# Nanobody substitutions against a bacterial polyketide cyclase

The target is a bacterial polyketide cyclase: MEAILRDVPEDRILRLTRELPFTAEQLFAAFRDPETLAAWWGPSGFTNTFHEFDFQPGGYWRFVMHGPDGKNYQNDSRFLEITEPTEILFRHLSAPHFQTTIRYEPLEQGCRLDWQMAFDDAHTRDAVAKFAGDGLAQNVDRLTATLSARLPK

The starting nanobody, numbered sequentially along its chain: EVQLVESGGGVVQPGRSLRLSCAASGFTISSSDMHWVRQAPGKGLEWIGNIQPDGKTYYNPSLKSLVTISRDDSTNTLYLQMNSLRAEDTAIYYCARESEDGSYYFFFYDSWGKGTLVTVSS

The two are predicted to dock like this:
Amino acid sequence: MEAILRDVPEDRILRLTRELPFTAEQLFAAFRDPETLAAWWGPSGFTNTFHEFDFQPGGYWRFVMHGPDGKNYQNDSRFLEITEPTEILFRHLSAPHFQTTIRYEPLEQGCRLDWQMAFDDAHTRDAVAKFAGDGLAQNVDRLTATLSARLPK
Amino acid sequence: EVQLVESGGGVVQPGRSLRLSCAASGFTISSSDMHWVRQAPGKGLEWIGNIQPDGKTYYNPSLKSLVTISRDDSTNTLYLQMNSLRAEDTAIYYCARESEDGSYYFFFYDSWGKGTLVTVSS
């Protein structure tokens, strides 16, 4: 198994936390289902074509993001840990290199989503940080909109 | 050393036009995807559009009728023409160079300038 980054210093971390009106099971299923995931993955204006989505530890996730600029962005990742319904951990294999951990913490009503990006070094984190927060927030907004449209109220 | 320097910002009245410039040094501007991005007070970054090495341009659909991006390769300068300016166009405007590295789920910029402030006020 590819090495999991542990105890990563804060200067190599980008994090977003949101409380969402969905259960952990609903949020997890929105990632596990490739058709649903392709509908919400990425910032505003991006669409996806998945070529490989082997949703298990050691499985590959290979896809192309289609930008609003007409360009195609190849993305290669590998799943490292998956604990249904609370945690998905994968390694981004194409540049820039980082490890993503998404945690779903059940609340009395809804769920706290904790999205953490851990970088191999602080320089890479700093180079990404200026824009990654807004892109990640847009991605979570798309997740919310997708689930609201597809789930019974 | 790669540098991007925006200029042309200032105070303008609603309905007027303004052209921003971005002087590039340390690389050939036509070799990269070049972007304009803005940040309004209290808001996140908003992508305006880009120009690609072949000269093709793409725009945020909500801004498409109001902006034009161009490039002068002989002066290594990127431009943003903005028309029919509105109060909500008040922002710091940045030019940025897209990284040659892969993107993962947003535009990845490896260089950008300090920005130029545009204030649209009556």
């Amino acid at each position: 198994m590819e090495a999991i980054l542990r105890d990563v210093p804060e200067d190599r971390i980008l994090r977003l936390t949101r409380e969402l009106p969905f259960t952990a099971e609903q949020l997890f299923a929105a990632f596990r289902d490739p058709e649903t995931l392709a509908a919400w993955w990425g910032p505003s204006g991006f669409t996806n074509t998945f070529h490989e989505f082997d949703f298990q530890p050691g499985g590959y996730w290979r896809f192309v993001m289609h930008g609003p600029d007409g360009k195609n962005y190849q993305n290669d990742s590998r799943f490292l840990e998956i604990t249904e319904p609370t945690e998905i951990l994968f390694r981004h294999l194409s540049a820039p290199h980082f490890q993503t951990t998404i945690r779903y913490e059940p609340l009395e009503q809804g769920c706290r989503l904790d999205w953490q990006m851990a970088f191999d070094d602080a320089h890479t984190r700093d180079a990404v940080a200026k824009f990654a927060g807004d892109g990640l927030a847009q991605n979570v907004d798309r997740l919310t909109a997708t689930l609201s449209a597809r789930l019974p109220k | 050393e790669v540098q991007l320097v925006e200029s042309g910002g200032g105070v303008v009245q609603p309905g007027r036009s303004l052209r921003l410039s971005c002087a590039a040094s340390g690389f050939t501007i036509s070799s990269s995807d070049m972007h304009w991005v803005r940040q309004a007070p209290g808001k996140g970054l908003e992508w305006i559009g880009n120009i690609q090495p072949d000269g093709k341009t793409y725009y945020n659909p909500s801004l498409k009728s109001l902006v034009t991006i161009s490039r002068d390769d002989s002066t290594n300068t990127l431009y943003l023409q903005m028309n029919s300016l509105r109060a909500e166009d008040t922002a710091i405007y940045y030019c940025a160079r897209e990284s040659e590295d892969g993107s993962y789920y947003f535009f990845f910029y490896d260089s950008w300038g300090k920005g130029t402030l545009v204030t649209v006020s009556s």

All structures and binding outcomes here come from computation, and none has been measured.

## N50K and Y109Q

The starting design is the first reference, the best binder so far. What happens when it takes N50K in CDR2 and Y109Q in CDR3?

Computed binding goes down. In the reference, N50 hydrogen-bonds to target D69 and Y109 rests against target F131. The variant has no reliable pose, so either contact may suffer, and neither substitution is kept.

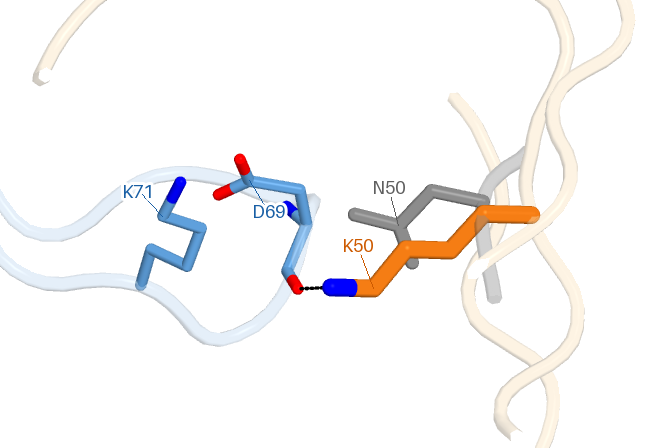
N50K beside target D69 and K71, with the old side chain gray, the new one orange and target residues blue. Here and below, any dashes link polar atoms that lie close in one sampled model; the description keeps to bonds found in a majority of the models.

## H35R, Y58E and D101A

How does the binder fare with one substitution in each CDR: H35R, Y58E and D101A?

The modelled interaction gets weaker. Binder H35 and D101 only graze the target, whereas Y58 lies against target D69 and G70. Replacing that ring with an acid beside D69 could be costly, but the variant cannot be placed confidently.

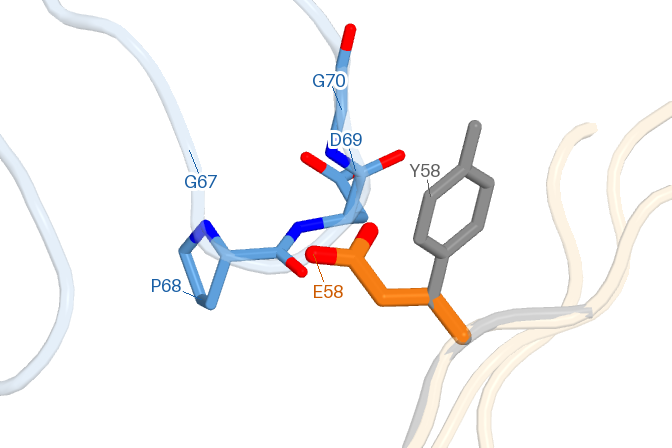
Y58E, overlaid on the reference pose, near target G67, P68, D69 and G70.

## E98T

What does E98T, in CDR3, do alone?

Computed binding goes up, and this variant becomes the reference. Binder E98 forms a salt bridge with target K71 and a hydrogen bond with target Y73, but also sits near the negative charge of target D69. Threonine merely brushes K71. Binder H35 and N50 now pack against D69, with N50 bonding to its backbone, while binder D33 loses its salt bridge to K71. A better fit around D69 may outweigh the lost bonds.

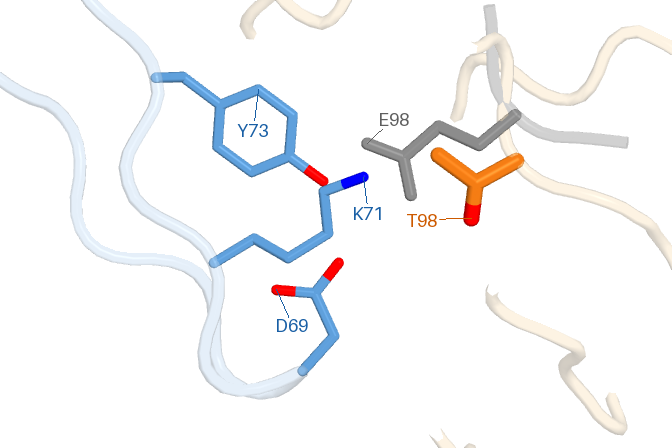
E98T with target D69, K71 and Y73.

## Q52F and Y105W

What follows from two larger side chains, Q52F in CDR2 and Y105W in CDR3?

The modelled interaction weakens. Binder Q52 hydrogen-bonds to the backbone of target D69; phenylalanine cannot, and leans on target G70 and K71 instead. Binder position 105 moves from target F98 to P43, F46, M65, A132 and G135, and the pose shifts. The broader packing brings no net gain, though the cost cannot be assigned to either substitution.

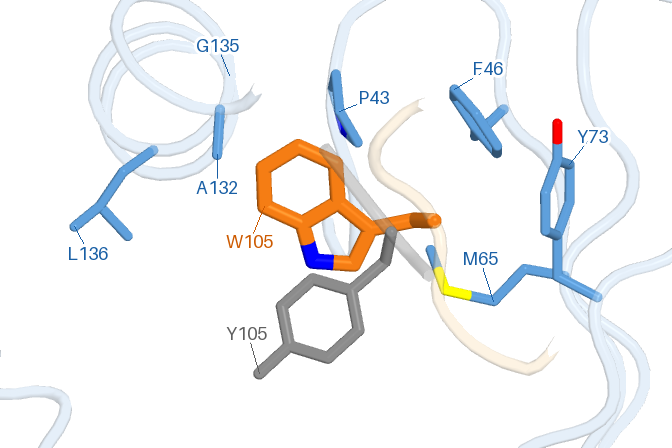
Y105W among target P43, F46, M65, A132 and G135.

## F106I

Does swapping a ring for a branched side chain, F106I in CDR3, matter?

Computed binding stays about the same, and the reference stands. Phenylalanine touches target P43 and isoleucine touches target F46, while binder S99 gains a backbone hydrogen bond to target K71. One hydrophobic contact seems to replace another.

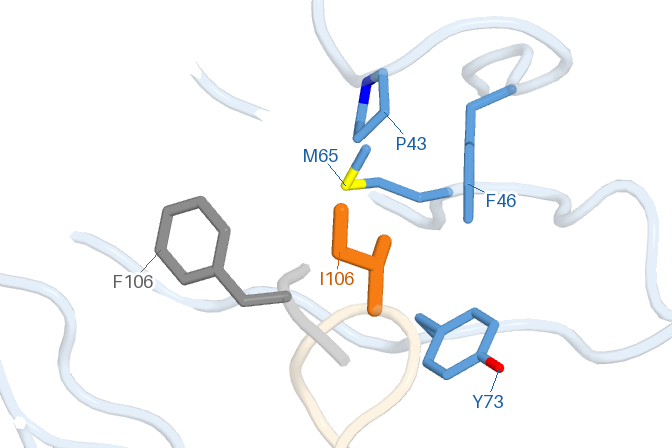
F106I near target P43, F46, M65 and Y73, with the old binder overlaid on the new pose.

## N50R and Y58E

What is the effect of adding opposite charges to CDR2 through N50R and Y58E?

Computed binding drops sharply. In the reference, both N50 and Y58 press against target D69, and N50 bonds to its backbone. No dependable pose emerges for the variant. Arginine may be too long for this spot, and glutamate may repel D69.

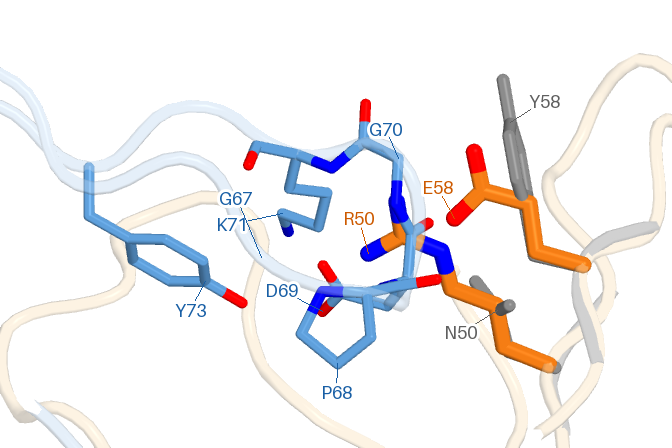
Y58E and N50R, overlaid on the reference pose, near target P68, D69, G70 and K71.

## D33S, N50R and S103G

How does N50R fare alongside D33S in CDR1 and S103G in CDR3?

The modelled interaction is weaker. Binder R50 gives up the hold on target D69 and only skims K71. The pose shifts, and binder H35, W47 and Y58 lose packing against target P68 or D69. D33S removes a like charge near D69, and G103 still bonds to the backbone of target A95, now through its own backbone. The loosened grip on the D69 loop is a plausible cause.

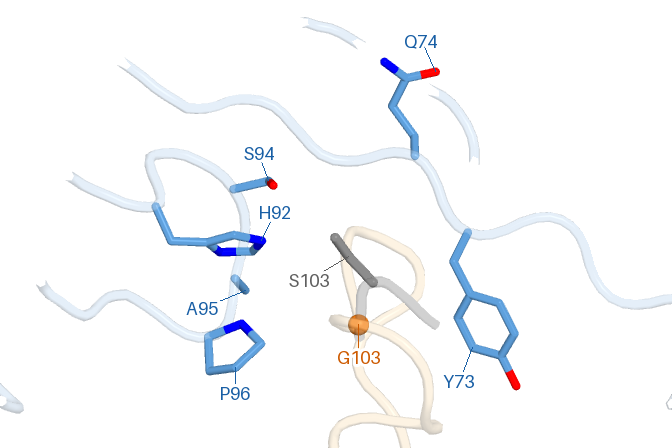
S103G near target Y73, S94, A95 and P96.

## G102N, Y105W and F107R

What comes of combining G102N, Y105W and F107R in CDR3?

The modelled interaction gets stronger, and all three enter the reference. Binder F107 scarcely reaches target F131 and G135, whereas R107 forms a salt bridge with target D69. Tryptophan at 105 again trades target F98 for the largely nonpolar patch of P43, F46, M65, A132 and G135. Binder N102 meets target Y73, where glycine has no lasting contact. Both charge pairing and added packing could contribute.

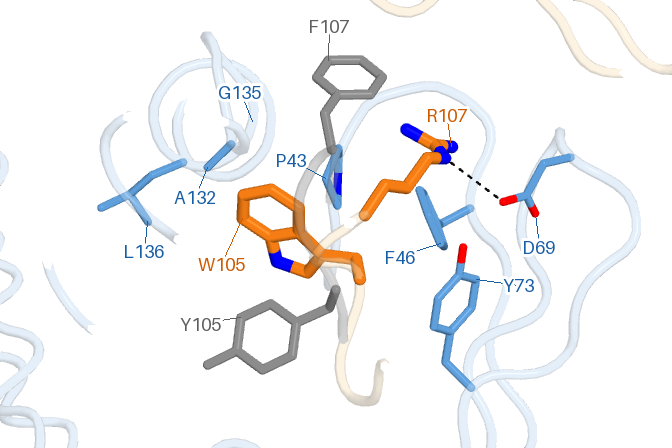
Y105W and F107R with target P43, F46, D69, A132 and G135.

## Y59N and Y109V

What happens when two tyrosines are replaced, by Y59N in CDR2 and Y109V in CDR3?

Computed binding falls. Binder position 59 loses a faint contact with target P68, while V109 still lies against target F131. Valine may cover that ring less well than tyrosine does, but the contacts offer no clear explanation.

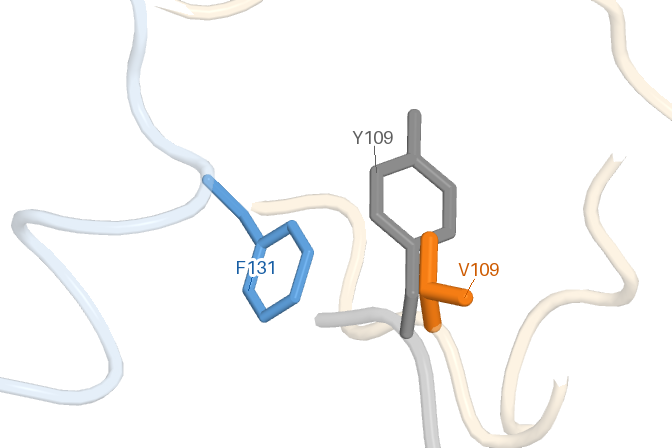
Y109V beside target F131.

## R107F

What does R107F, a return to the starting residue, do here?

The modelled interaction gets weaker, so arginine stays. Phenylalanine touches target D69 but cannot form the salt bridge, and binder D33 again brings its negative charge near D69. Because this substitution comes alone, it shows that the prediction prefers arginine here, probably for its positive charge.

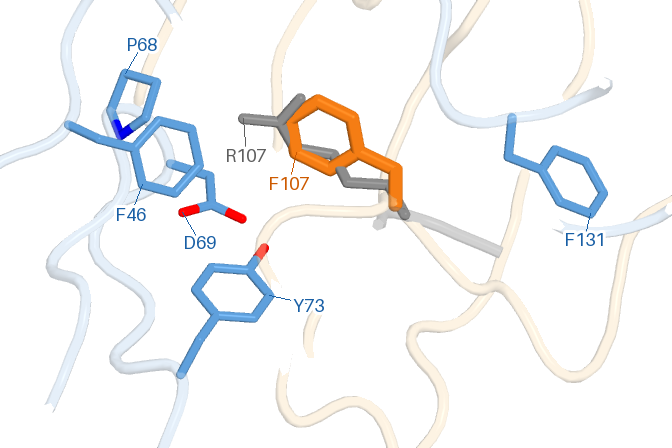
R107F with target F46, P68, D69, Y73 and F131.

## D101I, Y104R and R107N

How does the binder respond to D101I, Y104R and R107N in CDR3?

Computed binding goes down steeply, leaving no trustworthy pose. Binder D101 has no steady partner in the reference, but Y104 nestles among target W41, M65, N75, H92 and F98, and R107 pairs with target D69. Placing a charge in a largely aromatic site while removing that salt bridge probably harms two anchors at once.

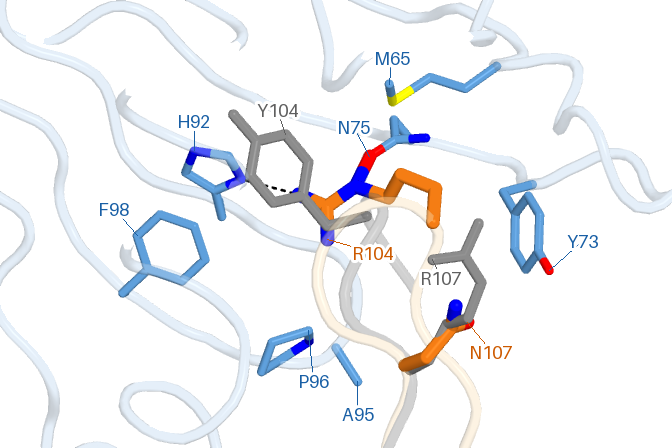
Y104R and R107N with target M65, N75, H92 and F98.

## D101E and F106I

What does F106I do in the present CDR3, paired with D101E?

Computed binding rises, and both substitutions join the reference. Binder E101 makes a backbone hydrogen bond to target K71, which aspartate lacks. Binder I106 keeps target V128 and A132, leaves P96 and F98, and picks up F131. Isoleucine may suit this helical surface, but F106I alone makes little difference in the earlier reference, so the gain may depend on D101E or the remodelled loop.

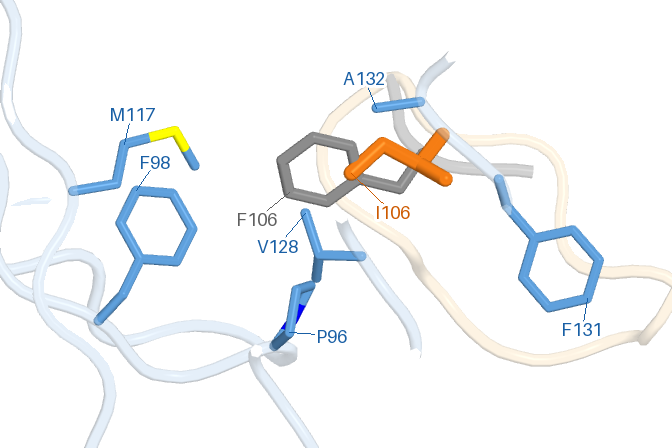
F106I among target P96, F98, V128, F131 and A132.

## H35N, S103W and W105V

What results from H35N in CDR1 together with S103W and W105V in CDR3?

The modelled interaction becomes far weaker. Binder H35 and S103 make only glancing contacts, whereas W105 spans the patch around target P43, F46 and M65. Valine is probably too small to cover it, and tryptophan at 103 may crowd the loop. With no reliable pose, both ideas remain inferences.

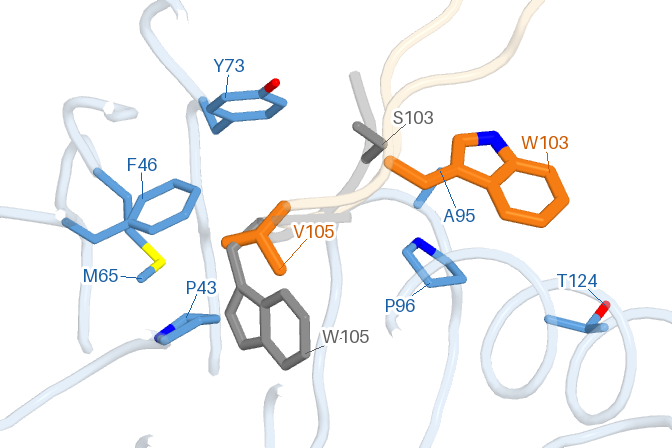
W105V and S103W with target P43, F46, M65, A95 and P96.

## Q52F and T98D

Where do Q52F in CDR2 and T98D in CDR3 leave the binder?

Computed binding is essentially unchanged, and neither is kept. Binder F52 exchanges the hydrogen bond to the backbone of target D69 for packing along D69, G70 and K71. Binder D98 turns a slight contact with K71 into a salt bridge. A loss and a gain may cancel, or both may be small.

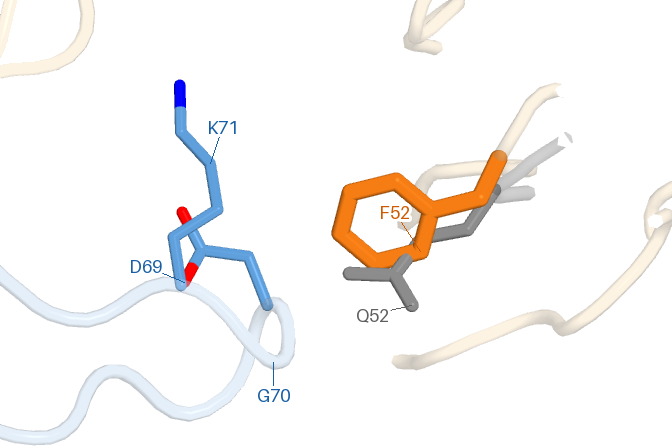
Q52F beside target D69, G70 and K71.

## W105Y and Y109L

What is the effect of W105Y and Y109L, both in CDR3?

The modelled interaction weakens. Binder Y105 leaves the patch around target F46 for H92, P96, F98 and V128, while binder Y104 loses its contact with H92 and its backbone bond to target N75. Binder L109 only grazes target F131, where tyrosine sits closely. The pose shifts, suggesting that the larger rings help to seat the loop.

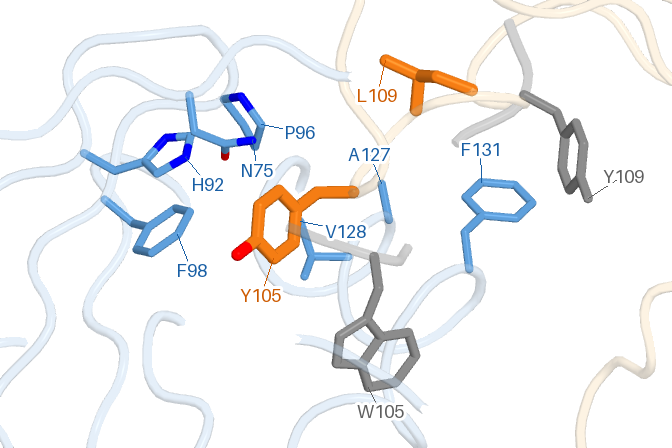
W105Y and Y109L near target H92, P96, F98, V128 and F131, with the old binder overlaid on the new pose.

## S103Y

What does adding a ring to CDR3 through S103Y do?

The modelled interaction holds about level, so serine stays. Serine lightly touches target A95 and P96, and tyrosine settles against both. Binder N102 also gains hydrogen bonds to target K71 and the backbone of N72. These added contacts do not explain the flat result.

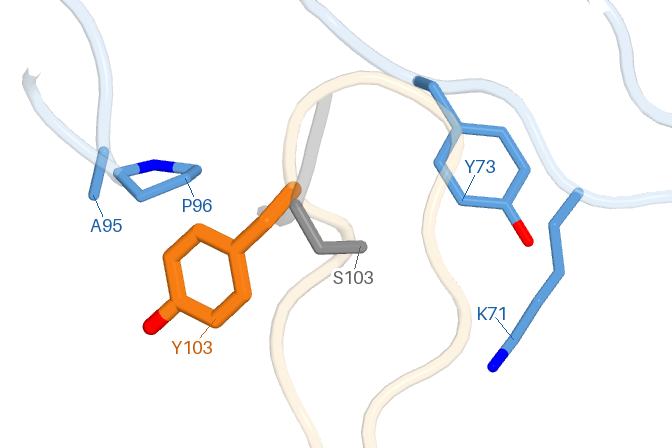
S103Y with target K71, Y73, A95 and P96.

## R107F and F108P

What happens with the neighbouring CDR3 substitutions R107F and F108P?

Computed binding goes down by a wide margin. Binder position 107 loses its salt bridge with target D69 and moves to P96, A127 and V128. Binder position 108 leaves target A127 and F131 for Y73, and binder Y104 loses its backbone bond to target N75. Proline restricts the backbone and may reshape the loop, adding to the cost seen for R107F alone.

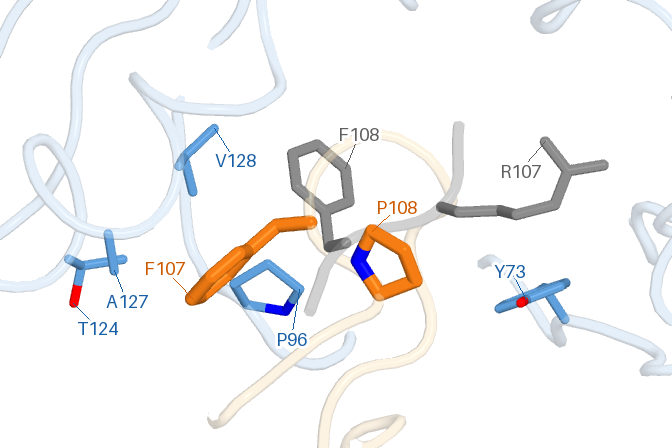
R107F and F108P near target Y73, P96, A127 and V128, with the old binder overlaid on the new pose.

## E98T, D101E, G102N, Y105W, F106I and F107R together

The best design carries these six substitutions, all in CDR3: EVQLVESGGGVVQPGRSLRLSCAASGFTISSSDMHWVRQAPGKGLEWIGNIQPDGKTYYNPSLKSLVTISRDDSTNTLYLQMNSLRAEDTAIYYCARTSEENSYWIRFYDSWGKGTLVTVSS

Its computed binding is far stronger than that of the starting design, and its interface is predicted with confidence.

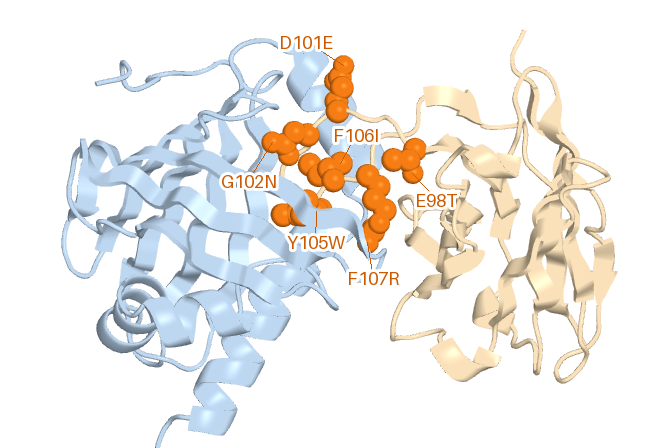
The whole final complex, with the target pale blue, the binder pale orange and side chains that differ from the start as orange spheres.

The predictions favor a binder that surrounds target D69 and its loop. Binder R107 supplies a positive partner, the amides of N50 and Q52 bond to the backbone, and the rings of W47 and Y58 pack alongside. Arginine at 107 and threonine in place of glutamate at 98 are each supported by a single substitution. Placement of the charge seems to matter, since every variant with lysine or arginine at binder position 50 has lower computed binding, although each carries other changes.

They also favor broad hydrophobic contact from CDR3, on evidence mostly from combined substitutions. Binder Y104 lies against target H92 and F98, the large W105 covers target P43, F46 and M65, and nonpolar I106 meets target V128, F131 and A132. Binder F108 and Y109, with framework L45 and W112, gather around target F131.

The changes to avoid, by these predictions, are those found in the weaker variants: an acid at binder position 58, a charge at 104, smaller side chains at 105 or 109, proline at 108, and loss of the arginine at 107.